Scientist: How does a small protein grip a site where greasy helical side chains lie among tyrosines and positive charges? It must cover the former while accommodating the latter. The target is an endonuclease-reverse transcriptase from Nymphalidae, and the design is a 68-residue minibinder.

Target: MAANKCYFGLLRYLRSKLLSRSIKLLLYKTLLRPILTYGSECWVLSKKDENSLLVFERKILRRIFGAVMENERWRTRYNHELYQMYDEPNVIKTIKIGRLRWAGHVLRMDEARVPKRLLEGRPEGRRSRGRPKLRWLDGVEQDIKILGVTSWRRKASNRSDWRALLDQAKAHPRL

Starting binder: MSEEFMKYKPEEIIELFDDSVTIDEIDIVMEIVREAIRDFKNDKEMVKYLREVLKELEKLKRRRERER

Computed backbone of the complex, before any changes:
Amino acid sequence: MAANKCYFGLLRYLRSKLLSRSIKLLLYKTLLRPILTYGSECWVLSKKDENSLLVFERKILRRIFGAVMENERWRTRYNHELYQMYDEPNVIKTIKIGRLRWAGHVLRMDEARVPKRLLEGRPEGRRSRGRPKLRWLDGVEQDIKILGVTSWRRKASNRSDWRALLDQAKAHPRL
Amino acid sequence: MSEEFMKYKPEEIIELFDDSVTIDEIDIVMEIVREAIRDFKNDKEMVKYLREVLKELEKLKRRRERER
């Protein structure tokens, strides 16, 4: 995937002494993470996928911020320290907010223009001994359940109500 | 891709480059963007976006060179 190629090329620069920490962070915030999450509003993410992306992001942030000298010894930074310094939502919350935004947009579209079947279709391959196939809508509905929002399809038809839902999602501690 | 295509518009990215960013650092960032353009050569919308980022970086570099 082109995003992976771009990321691996960037690793060389993240190790470079020619770039300050602030520029490395700027590159991740404004270019690398947006490139990595390009098109993610349509992704179907399992819990395993989410964890892998979080581990990946933390690895990048540790490389940017480096270790800390504490009591005359070097240690790696804790996750909470990384995100305090990063000062933005983690990659998964960012993806989930984007999916919610896209869902509102899709629900407001004229049915003739839209793959509303993505939103309302049933998963294929449902009869099996393994886990059922995930569908995009399952992720959206799970996120809305976490937010405690009712009548979300009706709210999607009103741009102001949907904006309020998105603001709630941005502020939510566990999304 | 409407308002959610990329989190940052090209001009917003360069607004985050404060005065401490050196011309050498700008050059390195420009090379990173050029590599990304090559990696995304089959995605016309992403290439268009990245070329606009590169153009804004070139403008910033020229401005900083005039101030030296």
């Amino acid at each position: 995937m082109a995003a992976n190629k771009c990321y691996f090329g960037l690793l060389r620069y993240l190790r470079s002494k020619l770039l300050s920490r602030s520029i490395k962070l700027l590159l991740y915030k404004t270019l690398l993470r947006p490139i990595l999450t390009y098109g993610s509003e349509c992704w179907v993410l399992s819990k395993k996928d989410e964890n892998s992306l979080l581990v990946f992001e933390r690895k990048i942030l540790r490389r940017i911020f480096g270790a800390v000298m504490e009591n005359e010894r070097w240690r790696t930074r804790y996750n909470h320290e990384l995100y305090q310094m990063y000062d933005e939502p983690n990659v998964i919350k960012t993806i989930k907010i984007g999916r919610l935004r896209w869902a509102g947009h899709v629900l407001r579209m004229d049915e003739a223009r839209v793959p509303k079947r993505l939103l309302e279709g049933r998963p294929e391959g449902r009869r099996s001994r393994g886990r059922p196939k995930l569908r995009w809508l399952d992720g959206v509905e799970q996120d809305i359940k976490i937010l405690g929002v009712t009548s979300w399809r009706r709210k999607a038809s009103n741009r102001s109500d949907w904006r309020a839902l998105l603001d709630q999602a941005k502020a939510h501690p566990r999304l | 891709m409407s308002e959610e295509f990329m989190k940052y518009k090209p001009e917003e990215i360069i607004e985050l480059f404060d005065d401490s960013v050196t011309i050498d650092e700008i050059d390195i960032v420009m090379e990173i963007v050029r590599e990304a353009i090559r990696d995304f050569k089959n995605d016309k919308e992403m290439v268009k976006y990245l070329r606009e980022v590169l153009k804004e970086l070139e403008k910033l570099k020229r401005r900083r060179e005039r101030e030296r």

Colleague: All structures and binding outcomes here are computed, not measured. Each round starts from the working design, the best so far, and is judged against it.

Scientist: Were the binder to carry Asp39 to Arg, how would it fare?

Colleague: Likely better, so it stays. On binder helix 2, aspartate touches target Lys5 and hydrogen-bonds to the Cys6 backbone. Arginine lies against target Cys6 and Gly9, near the like-charged Arg12. These contacts don't readily explain the gain.

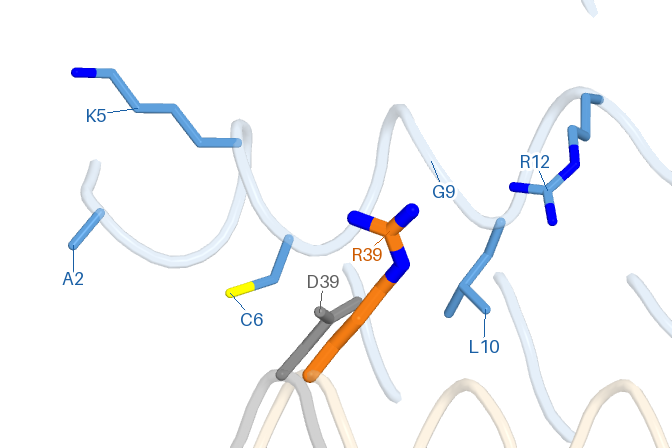
Asp39 to Arg near target Lys5, Cys6, Gly9 and Arg12, with the old side chain gray, the new orange and target residues blue. In every panel, a dashed line is a polar contact in that particular model; the text goes by what most predictions agree on, which may be fewer bonds.

Scientist: What is the impact of Ile28 to Tyr, Ala36 to Ile and Leu50 to Lys?

Colleague: Predicted binding decreases. On helix 2, Tyr28 adds target Tyr13 and Ser16, while Ile36 adds target Ile35. On helix 3, Lys50 brings a charge near target Leu31, possibly a poor match, but no change is isolated.

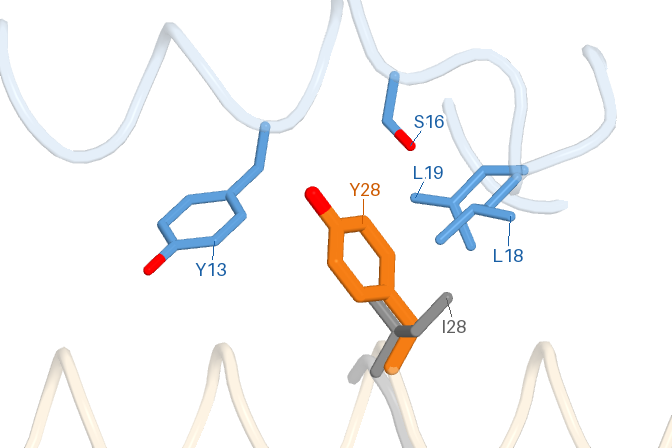
Ile28 to Tyr beside target Tyr13, Ser16, Leu18 and Leu19.

Scientist: Does Ile13 to Val weaken binding, or not?

Colleague: It does, greatly, in the prediction. Both side chains reach from helix 1 to target Thr30, so the contacts don't explain the drop. Valine, one carbon smaller, may fill that space less snugly.

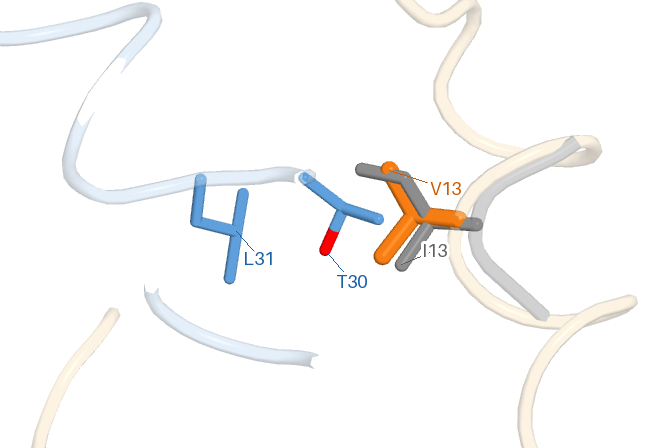
Ile13 to Val beside target Thr30 and Leu31.

Scientist: How would the binder fare with Ala36 to Leu?

Colleague: Likely better, and it is kept. Alanine touches target Leu10, whereas leucine reaches target Leu32; its shape may suit this nonpolar patch. Binder Met46 also gains target Ile35, while binder Asp43 loses its hydrogen bond and packing with target Tyr38.

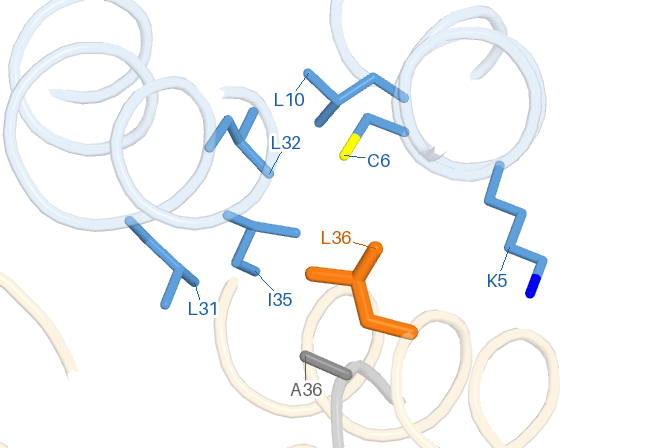
Ala36 to Leu among target Leu10, Leu31, Leu32 and Ile35.

Scientist: What do Ser2 to Pro, Leu16 to Ile and Glu45 to Tyr do to binding?

Colleague: Predicted strength is about the same, so the working design stands. Ile16, on helix 1, keeps target Leu26 and adds Thr30. Position 2 has no lasting contact either way, and both residues at 45 only graze target Tyr38.

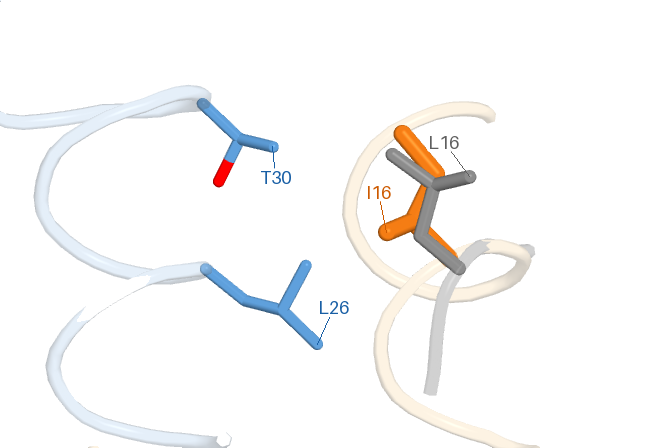
Leu16 to Ile beside target Leu26 and Thr30.

Scientist: Is the Ile13 to Thr variant a poorer binder, or not?

Colleague: It is predicted to be far poorer. Position 13 loses target Thr30, and the binder sits differently. Threonine is branched like isoleucine but smaller and polar. Together with the valine result, this suggests that nonpolar bulk matters here.

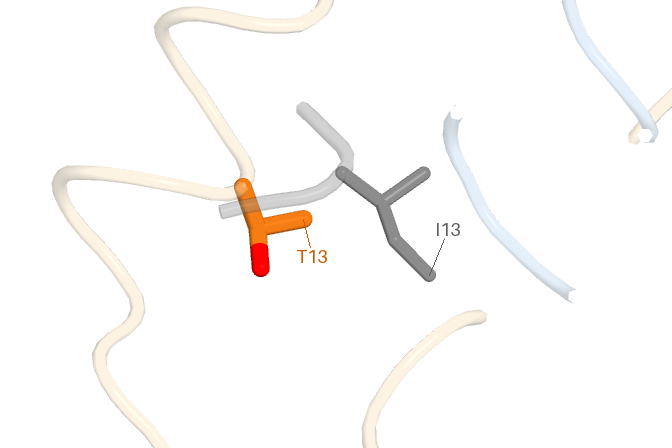
Ile13 to Thr, with the old binder laid onto the new pose and no target residue near enough to draw.

Scientist: Suppose it carried Met6 to Phe, Val21 to Leu and Ile28 to Val?

Colleague: It would likely fare worse. In the opening loop, Phe6 keeps target Tyr38 but loses methionine's contacts with Pro34 and Ile35. Leu21 still meets target Ile23, Val28 loses target Tyr13, and binder Glu25 loses a hydrogen bond to target Ser20. Any of these might contribute.

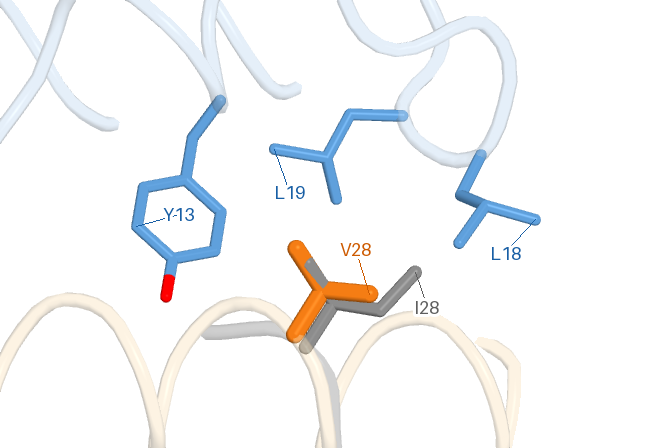
Ile28 to Val beside target Tyr13, Leu18 and Leu19.

Scientist: What is the effect of Leu36 to Val, Phe40 to Leu and Asp43 to Ser?

Colleague: Modelled binding weakens. Val36 trades target Leu32 for Leu10 and Leu31. Leu40 keeps target Ile35 but swaps Ala2 and Lys5 for Cys6, and Ser43 has no steady partner. Binder Ile13 also loses target Thr30, so the smaller side chains may disturb distant packing.

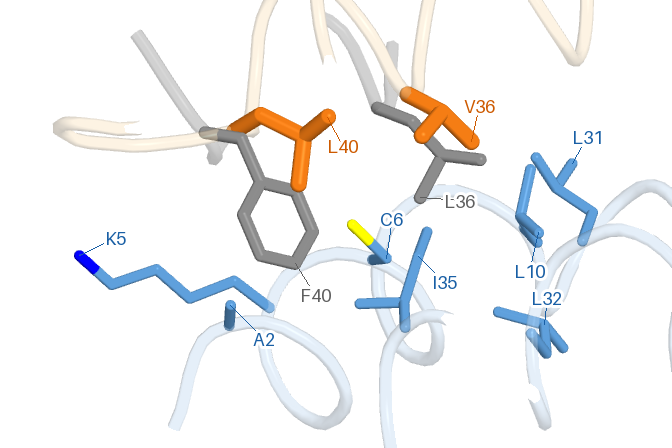
Leu36 to Val and Phe40 to Leu near target Cys6, Leu10, Leu31, Leu32 and Ile35.

Scientist: Do Tyr8 to Ala, Leu16 to Tyr and Phe17 to Val reduce binding, or not?

Colleague: They are predicted to, and the pose shifts. Ala8 gives up the ring's contact with target Thr30, Tyr16 leaves target Leu26 to hydrogen-bond with Arg101, and Val17 stays on target Leu26. Removing two aromatic rings may loosen this side, though the three effects can't be separated.

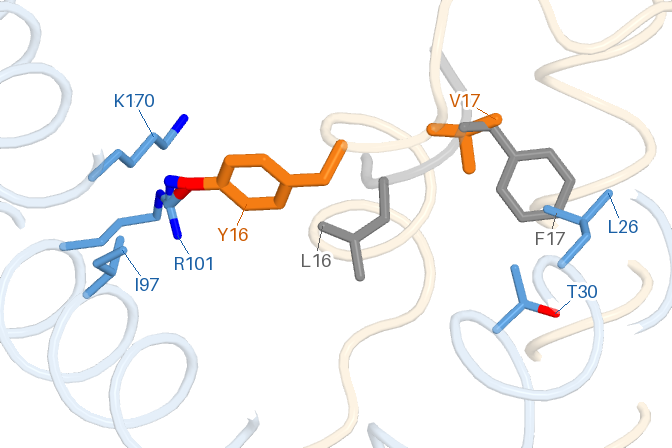
Leu16 to Tyr and Phe17 to Val near target Leu26, Thr30 and Arg101, with the old binder laid onto the new pose.

Scientist: How would Glu45 to Tyr fare alone?

Colleague: Likely on par, and it isn't kept. This helix 3 glutamate only brushes target Tyr38, and tyrosine finds no lasting contact, so little seems at stake.

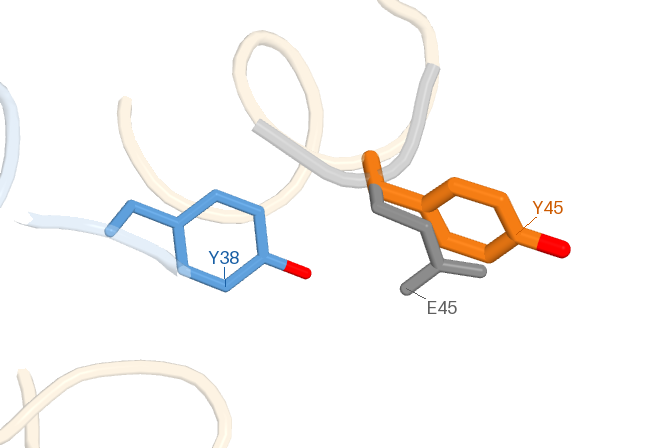
Glu45 to Tyr near target Tyr38.

Scientist: What is the impact of Val21 to Ile, Ile28 to Val and Glu35 to Asp?

Colleague: Predicted binding increases, and all three carry forward. Ile21, in the loop before helix 2, keeps target Ile23. Val28 keeps target Leu18 and Leu19 but releases Tyr13. Where Glu35 only skims target Gly9, the shorter Asp35 forms a salt bridge with target Arg12 and a hydrogen bond with Tyr13. A carboxylate suits those partners, but credit belongs to the set, especially as Val28 also appears in an earlier losing combination.

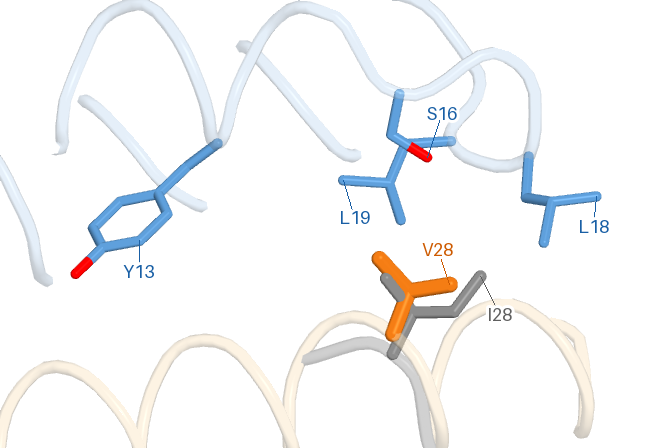
Ile28 to Val near target Tyr13, Ser16, Leu18 and Leu19.

Scientist: On this new working design, is Glu45 to Tyr any weaker?

Colleague: No, computed binding is comparable, and glutamate stays. Either side chain lies at the margin, hardly reaching target Tyr38.

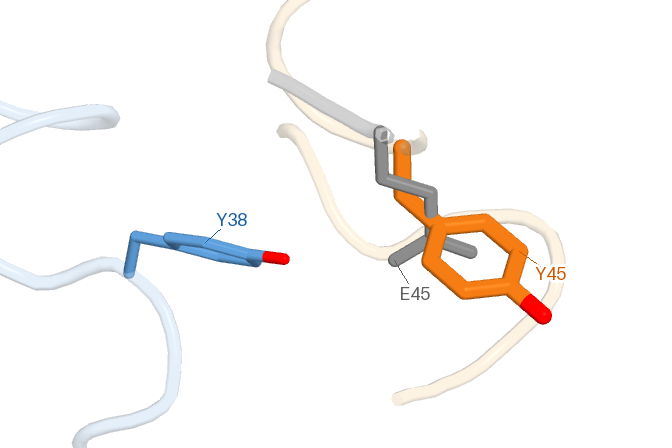
Glu45 to Tyr beside target Tyr38.

Scientist: Were it to carry Ser2 to Pro, Tyr8 to Phe and Phe40 to Trp, how would it do?

Colleague: Likely about the same, so none is adopted. Phe8 retains target Thr30 without a hydroxyl. Trp40 keeps target Cys6 and Ile35, exchanging Ala2 and Lys5 for Tyr38. Binder Asp35 loses its salt bridge, suggesting that the bridge is dispensable or its loss is offset.

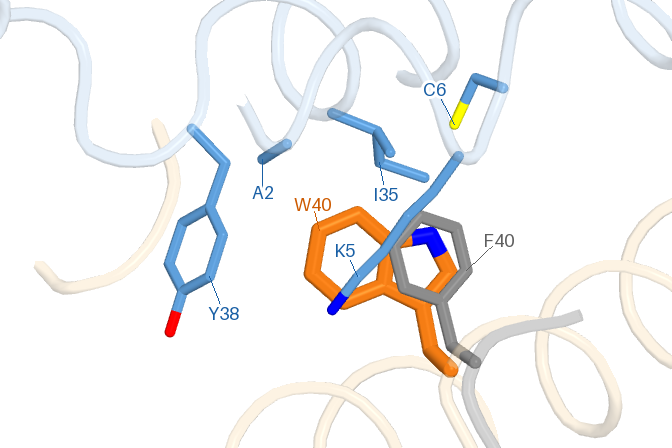
Phe40 to Trp among target Ala2, Lys5, Cys6, Ile35 and Tyr38.

Scientist: What does Ser2 to Pro do by itself?

Colleague: Predicted strength is essentially unaffected, so serine remains. Near the chain's start, serine has no steady partner and proline only grazes target His105.

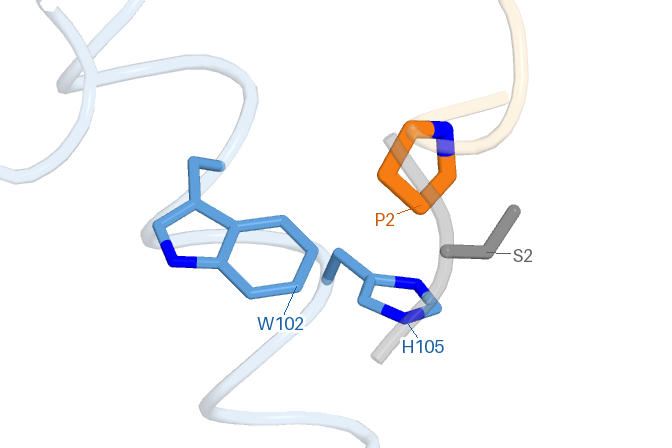
Ser2 to Pro near target Trp102 and His105, with the old binder laid onto the new pose.

Scientist: Is binding any poorer with Phe5 to Met, Arg39 to Lys and Val47 to Ala?

Colleague: No, it is expected to be comparable, and the working design stands. Met5 keeps target Tyr38, and position 47 stays off the interface. Lys39 preserves the hydrogen bond that arginine now makes to target Tyr13 and avoids the close approach to Arg12, while binder Met6 loses target Ile35.

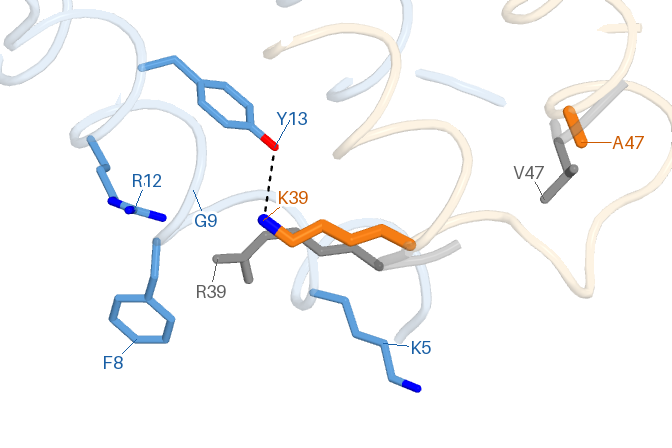
Arg39 to Lys and Val47 to Ala, with target Gly9, Arg12 and Tyr13.

Scientist: How would it fare with Phe5 to Ala, Leu16 to Ile and Phe17 to Tyr?

Colleague: Likely worse. Ala5 still touches target Tyr38, and Ile16 settles against target Leu26 and Thr30. Tyr17 gains hydrogen bonds to target Thr30 and the Leu27 backbone but loses phenylalanine's packing against Ile23 and Leu27. A hydroxyl may suit this greasy patch poorly, though binder Met46 also loses target Tyr38 and the Asp35 salt bridge disappears.

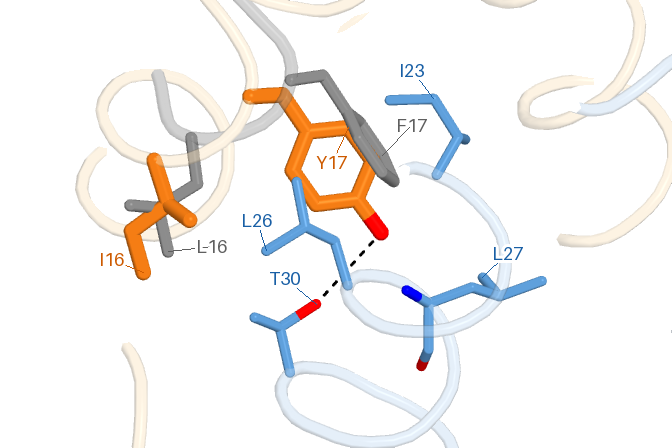
Phe17 to Tyr and Leu16 to Ile beside target Ile23, Leu26, Leu27 and Thr30.

Scientist: What is the effect of Leu36 to Met?

Colleague: Predicted binding decreases. Leucine by now rests against target Tyr13, whereas methionine extends to target Leu32 and Ile35, and binder Met6 loses target Pro34 and Ile35. The longer, flexible side chain may unsettle neighboring packing.

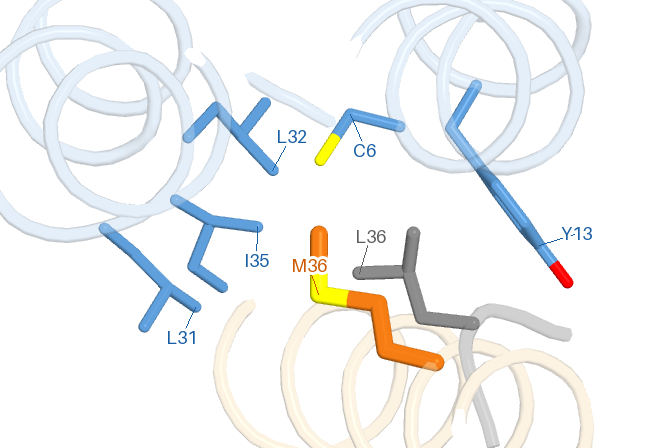
Leu36 to Met among target Tyr13, Leu32 and Ile35.

Scientist: Which design is best overall?

Colleague: The one carrying Val21 to Ile, Ile28 to Val, Glu35 to Asp, Ala36 to Leu and Asp39 to Arg. It is predicted to bind far better than the start, with a confidently modelled interface.

Final binder: MSEEFMKYKPEEIIELFDDSITIDEIDVVMEIVRDLIRRFKNDKEMVKYLREVLKELEKLKRRRERER

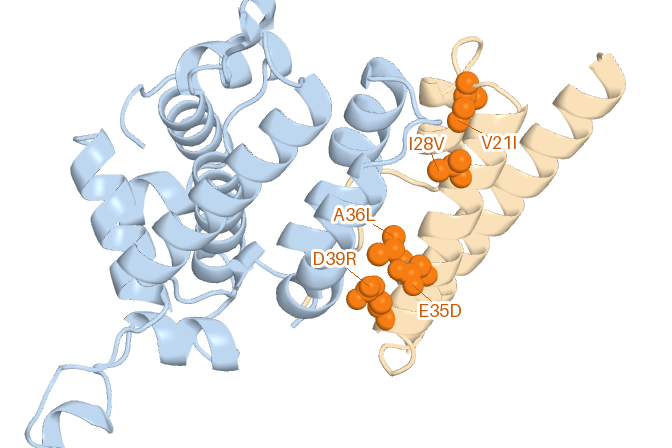
The final complex, with the target pale blue, the binder pale orange and side chains that differ from the start as orange spheres.

Scientist: So what does this target want from a binder?

Colleague: The predictions favor well-fitted nonpolar side chains with polar contacts alongside. The clearest preferences are isoleucine at 13, against target Thr30, leucine over alanine or methionine at 36, and arginine over aspartate at 39, where lysine may also serve.

Less directly, they support binder Phe17 and Ile21 around target Ile23, Val28 on target Leu18 and Leu19, aromatic rings at 8 and 40, and Met6 and Met46 around target Ile35. Binder Glu25 supplies hydrogen bonds to target Ser20, and binder Asp35 pairs with target Arg12 and Tyr13. Changes at 2 and 45 make little difference.

Above all, the predictions disfavor shrinking position 13. Combinations replacing Phe17 also fare worse, and extra contacts alone don't ensure better predicted binding.